# Substitutions in a nanobody against a Pseudomonas NtrC family response regulator

The nanobody covers a largely helical surface of a DNA-binding NtrC family response regulator from Pseudomonas. Leucine and methionine side chains form a hydrophobic patch there, accompanied by polar and charged residues. All structures and binding effects described here are computed and await experimental confirmation.

Target sequence: MTSPTAPPYAVVIEDNALLAELLGQHLEERLGWTCVRFDNADDALVELLQRKQAPALLITDHLMPGQLRGGELAQMLIQRWPQLPLVITSGYGYEITTALPPQVIFLQKPWTLDEVDAAVRLAQARQGQA

Starting nanobody: EVQLVESGGRLVRTGGSLRLSCAASGFTFSDYVMGWFRQAPGKEREVVAAIISRYGIAWHADFVKGRFTISRDNAKNTVYLQMNSLKPEDTAVYYCAASSKFYGLVETGDIDYWGQGTQVTVSS

Numbering is sequential along each chain rather than by an antibody scheme. In the starting CDR2, Y55 rests against target Q67, L68 and M76, I57 against D42 and L68, and W59 against L49. In CDR3, F102 covers target L45, L49, M76 and Q79, and V106 meets L49. Binder Y103 lies against target R80, which forms a salt bridge with binder E107.

Every substitution is in the nanobody, and each variant is compared with its parent, the best design up to that point.

## Y103W and E107D

With Y103W and E107D, the nanobody is expected to be a stronger binder. The larger ring at 103 keeps target R80 and also reaches Q79, while the shorter acid at 107 pairs with target K52 as well as R80. Either gain could contribute, and both substitutions are carried forward.

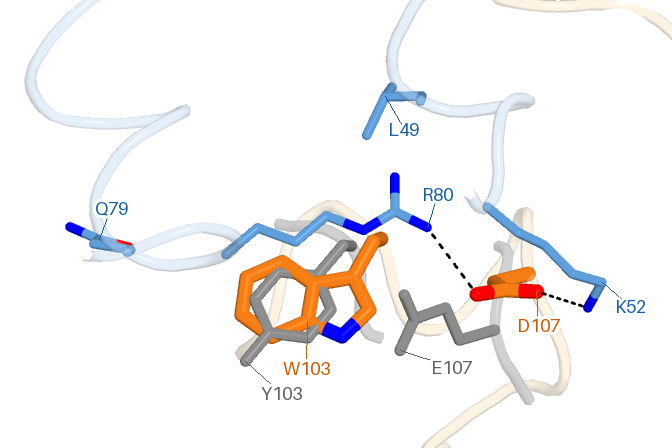
Y103W and E107D, with old side chains in gray, new ones in orange, and target L49, K52, Q79 and R80 in blue. In every panel, a dashed line is a polar contact in that particular model; only those that persist from model to model count as bonds in the text.

## I52V and F102I

Combining I52V with F102I is expected to give a much weaker binder. In the parent, I52 grazes target L45 and M76, while F102 lies against L45, L49, M76 and R80. The variant has no reliable pose, perhaps because both substitutions remove bulk from the same hydrophobic patch.

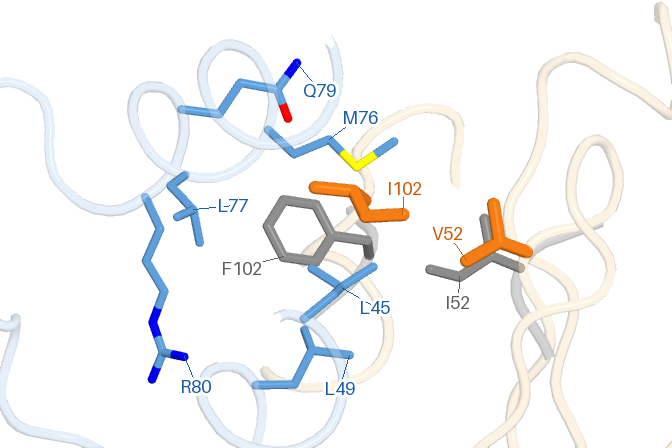
F102I and I52V beside target L45, L49, M76 and R80.

## A58M and F102I

The A58M and F102I variant is expected to be a weaker binder. CDR2 position 58 only brushes target V46 with either side chain. I102 keeps target L45 and M76 but loses L49 and R80, and binder D107 loses its salt bridge to target K52. A branched aliphatic side chain apparently cannot span what the ring covers.

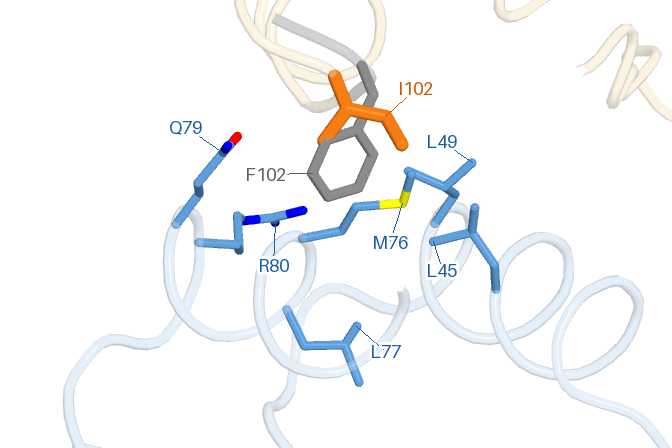
F102I among target L45, L49, M76 and R80.

## R54V and Y55G

A weaker binder is expected from R54V with Y55G in CDR2. R54 has no stable target contact, and valine only skims target L68. Glycine trades the tyrosine's packing against target Q67, L68 and M76 for a faint touch on Q67, and the salt bridge to target K52 disappears. The missing ring is the likelier cause.

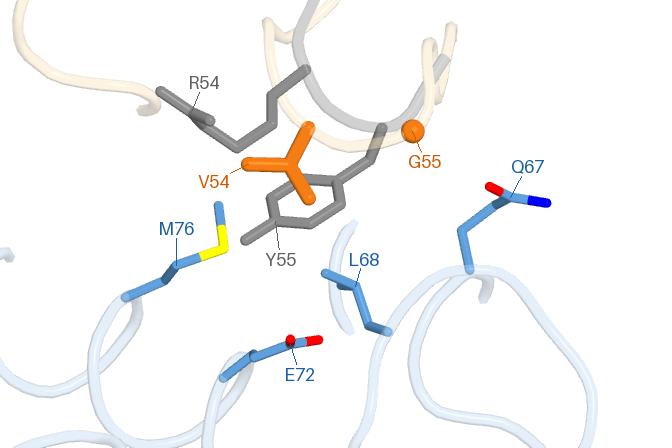
Y55G and R54V near target Q67, L68, E72 and M76.

## Y55K and F102D

Y55K together with F102D is expected to make a far weaker binder. Both parent rings touch target M76 and nearby leucines, and the variant cannot be placed with confidence. Burying charges against nonpolar side chains costs them their hydration, which may explain the result.

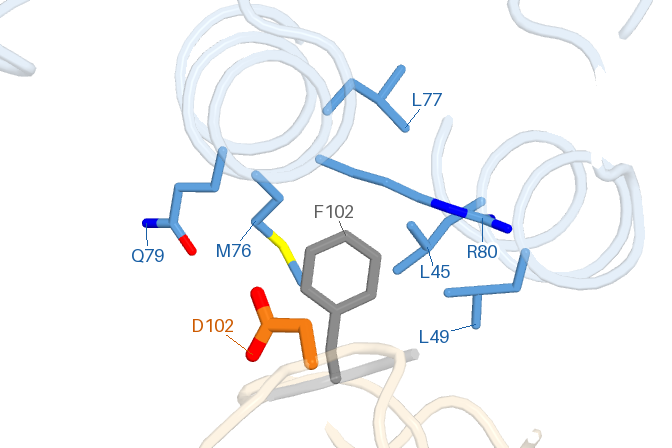
F102D laid onto the parent's pose, with target L45, L49 and M76.

## I57W and W59S

After I57W and W59S, the expectation is a weaker binder. In the parent, I57 contacts target D42, Q67 and L68, while W59 contacts V46 and Q50 and hydrogen-bonds to the latter. The variant docks differently: W57 meets target Q25, H26 and E29, and S59 meets L18, E21 and L22, with a hydrogen bond to E21. Redistributing bulk in CDR2 may spoil the original fit.

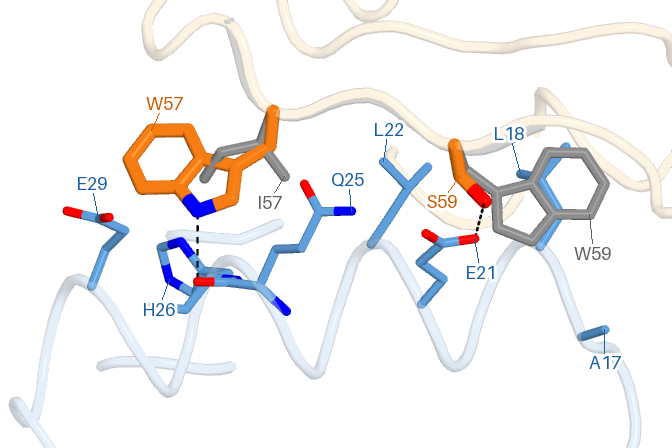
I57W and W59S with the parent laid onto the new pose, near target L18, E21, L22, Q25, H26 and E29.

## W103Y and V106G

The variant carrying W103Y and V106G is expected to be a much weaker binder. The parent's W103 lies along target Q79 and R80, and its V106 against L49 and Q50; the variant finds no dependable pose. Tyrosine at 103 is tolerated in the starting design, so suspicion falls on glycine, which removes packing and may loosen CDR3.

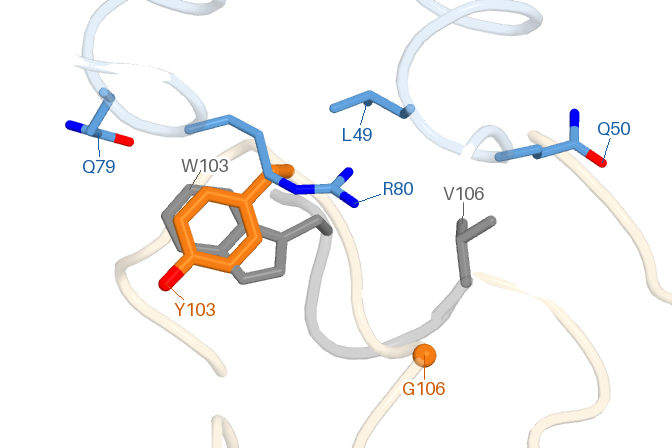
W103Y and V106G beside target L49, Q50, Q79 and R80.

## F102I and V106I

Pairing F102I with V106I yields what is expected to be a weaker binder. Position 102 retains only target M76, and position 106 keeps L49 but loses Q50. Binder W103 gains contact with target L49, but D107 loses its salt bridges to target K52 and R80. Extra bulk at 106 does not appear to replace the ring.

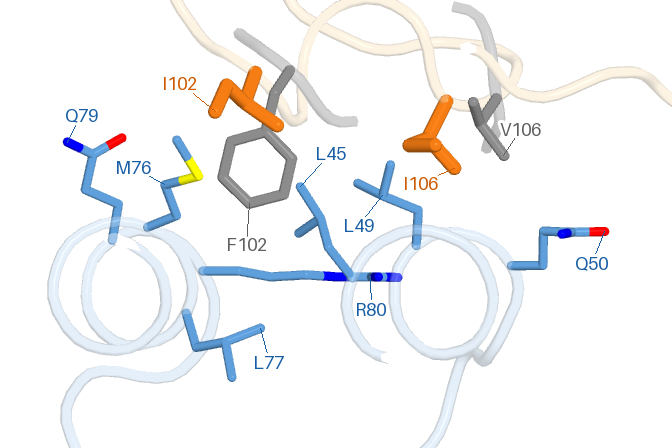
F102I and V106I among target L45, L49, Q50, M76 and R80.

## Y55G and F102I

Y55G and F102I together are expected to produce a far weaker binder. The rings that flank target M76 are both gone, and no convincing pose remains. Each substitution allows a pose in another pairing, suggesting that their costs accumulate.

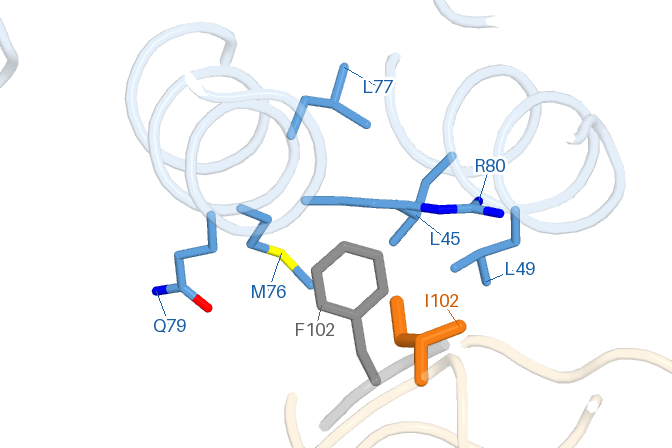
F102I superimposed on the parent's pose, with target L45, L49 and M76.

## Y55G and G104S

A much weaker binder is expected when Y55G accompanies G104S. The ring against target Q67, L68 and M76 is removed, and the pose becomes uncertain. G104 has no persistent target contact, so contacts do not explain why this pairing fares worse than Y55G with R54V. Glycine may permit a backbone shape that CDR3 needs.

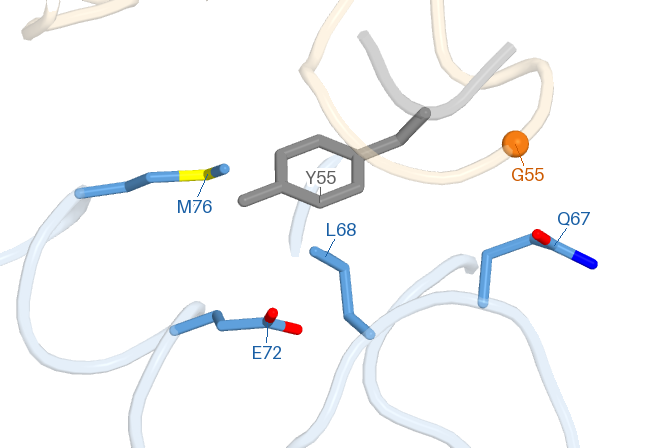
Y55G beside target Q67, L68, E72 and M76.

## F102Y and D107S

With F102Y and D107S, the nanobody is expected to be a much stronger binder. Y102 keeps the packing against target L45, L49 and M76, gives up R80, and adds a hydrogen bond to the M76 backbone. S107 replaces the salt bridges to target K52 and R80 with a hydrogen bond to R80.

The tyrosine hydroxyl plausibly anchors a ring already suited to the patch, and exposed salt bridges often contribute little because water competes for the charges. Neither substitution is tested alone, however, and both pass into the new parent.

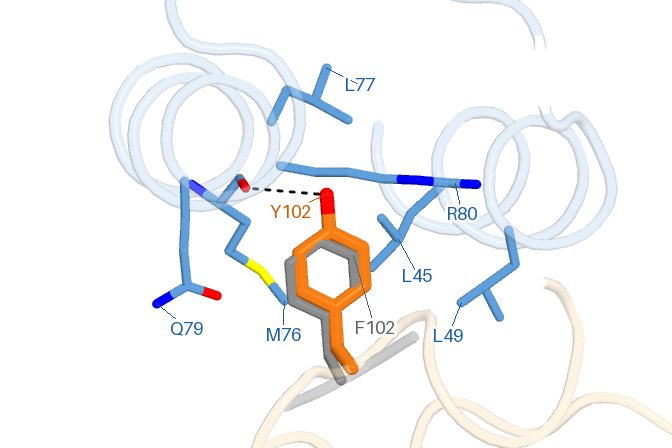
F102Y among target L45, L49, M76 and R80.

## Y102L and W103P

Y102L with W103P is expected to be a far weaker binder than this parent, and has no trustworthy pose. Leucine cannot make the tyrosine's hydrogen bond to target M76. Proline removes the broad ring against target Q79 and R80 and may also distort CDR3.

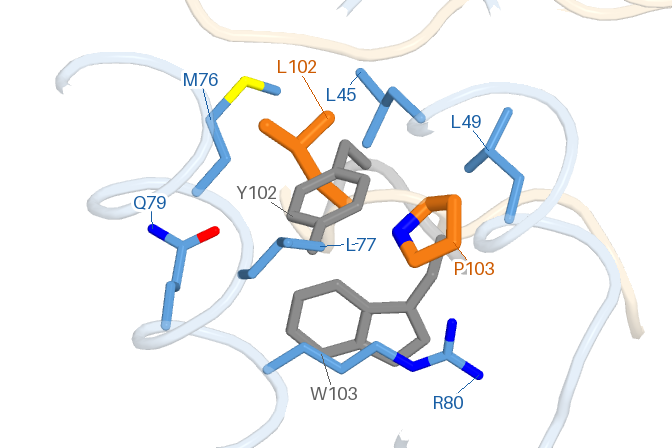
Y102L and W103P laid onto the parent's pose, with target M76, Q79 and R80.

## Y55L and Y102F

The expectation for Y55L with Y102F is a much weaker binder. Leucine replaces the ring against target Q67, L68 and M76, phenylalanine lacks the hydroxyl that bonds to M76, and the pose is unresolved. Earlier parents dock with F102, so leucine probably adds to the loss despite being hydrophobic.

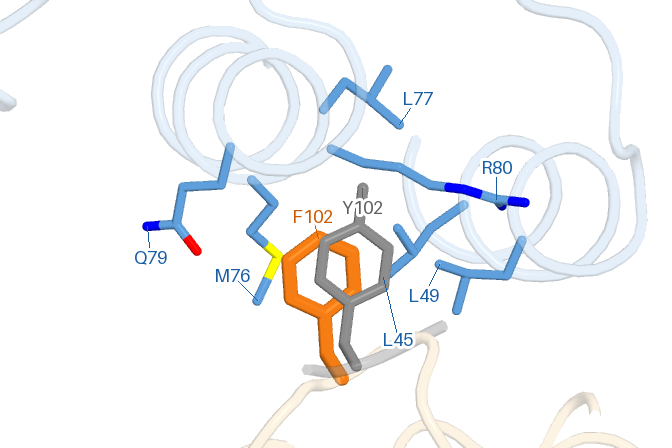
Y102F beside target L45, L49 and M76.

## Y55T and S107H

Introducing Y55T and S107H is expected to leave a far weaker binder, with no reliable placement. Threonine is probably too short to cover target Q67, L68 and M76, while histidine may not fit where serine hydrogen-bonds to target R80.

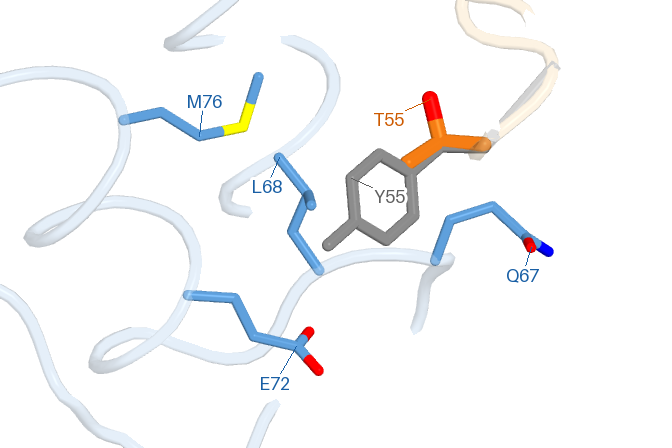
Y55T overlaid on the parent's pose, with target Q67, L68 and M76.

## Y102D and S107T

The Y102D and S107T variant is expected to be a much weaker binder, and its pose is uncertain. Threonine retains a hydroxyl that could bond to target R80. The likelier cause is aspartate, which would put a charge where the ring covers target L45, L49 and M76.

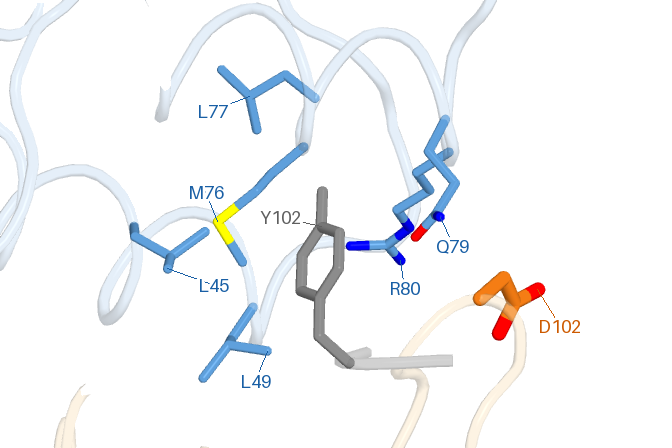
Y102D laid onto the parent's pose, with target L45, L49 and M76.

## Y55G and Y102S

From Y55G and Y102S, a far weaker binder is expected. Both rings around target M76 are removed, and no credible pose emerges. Serine has a hydroxyl, but presumably lacks the reach to offer it to the M76 backbone.

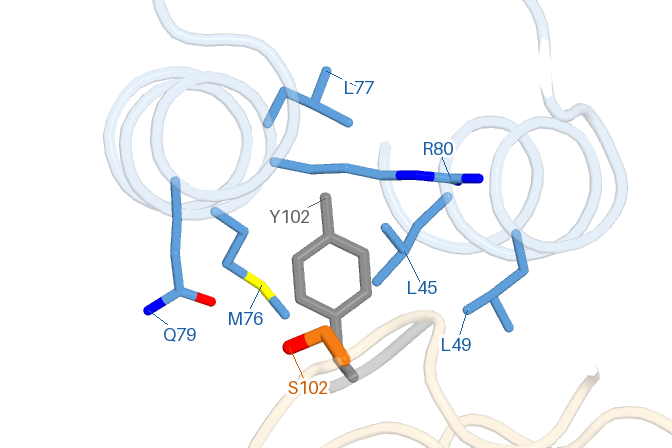
Y102S superimposed on the parent's pose, with target L45, L49 and M76.

## Y55H and W103E

Y55H combined with W103E is expected to be a much weaker binder, again without a dependable pose. Histidine offers target L68 and M76 a smaller, more polar ring. Glutamate could in principle pair with target R80, but sacrifices the tryptophan's broad contact with Q79 and R80. Their effects cannot be separated.

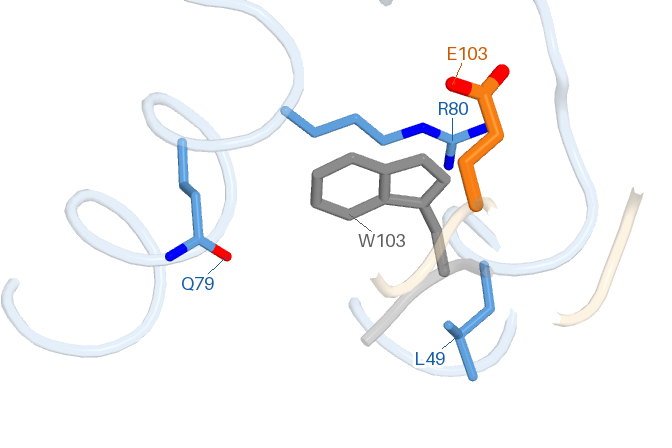
W103E overlaid on the parent's pose, with target L49, Q79 and R80.

## The final design and the target's preferences

The best design carries F102Y, Y103W and E107S, the last by way of aspartate. It is expected to be a much stronger binder than the starting nanobody, although its interface is predicted with only moderate confidence.

Final nanobody: EVQLVESGGRLVRTGGSLRLSCAASGFTFSDYVMGWFRQAPGKEREVVAAIISRYGIAWHADFVKGRFTISRDNAKNTVYLQMNSLKPEDTAVYYCAASSKYWGLVSTGDIDYWGQGTQVTVSS

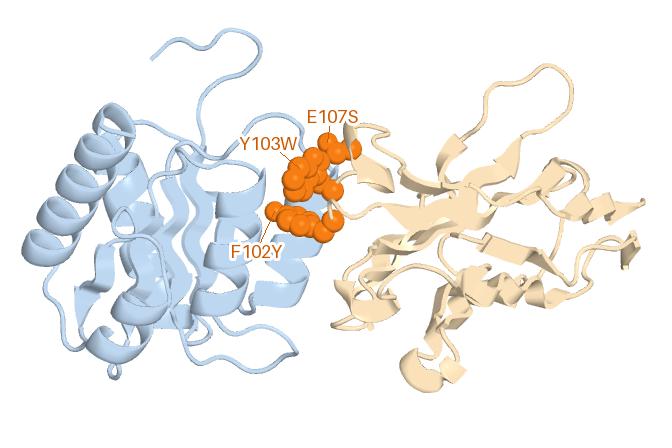
The final complex, with the target in pale blue, the binder in pale orange and side chains that differ from the start as orange spheres.

The predictions favor tyrosines at binder positions 55 and 102, the first against target Q67, L68 and M76, the second covering L45, L49 and M76 and hydrogen-bonding to the M76 backbone. They also favor tryptophan at 103 along target Q79 and R80, and a small hydrogen-bonding residue at 107 beside R80, where an acid appears unnecessary. Binder I52, I57, W59 and V106 supply the surrounding hydrophobic packing.

Because substitutions come in pairs, these individual preferences remain inferences. Within that limit, the predictions argue against smaller or charged residues at 55 and 102, proline or glutamate at 103, glycine at 106, and shifting bulk from 59 to 57.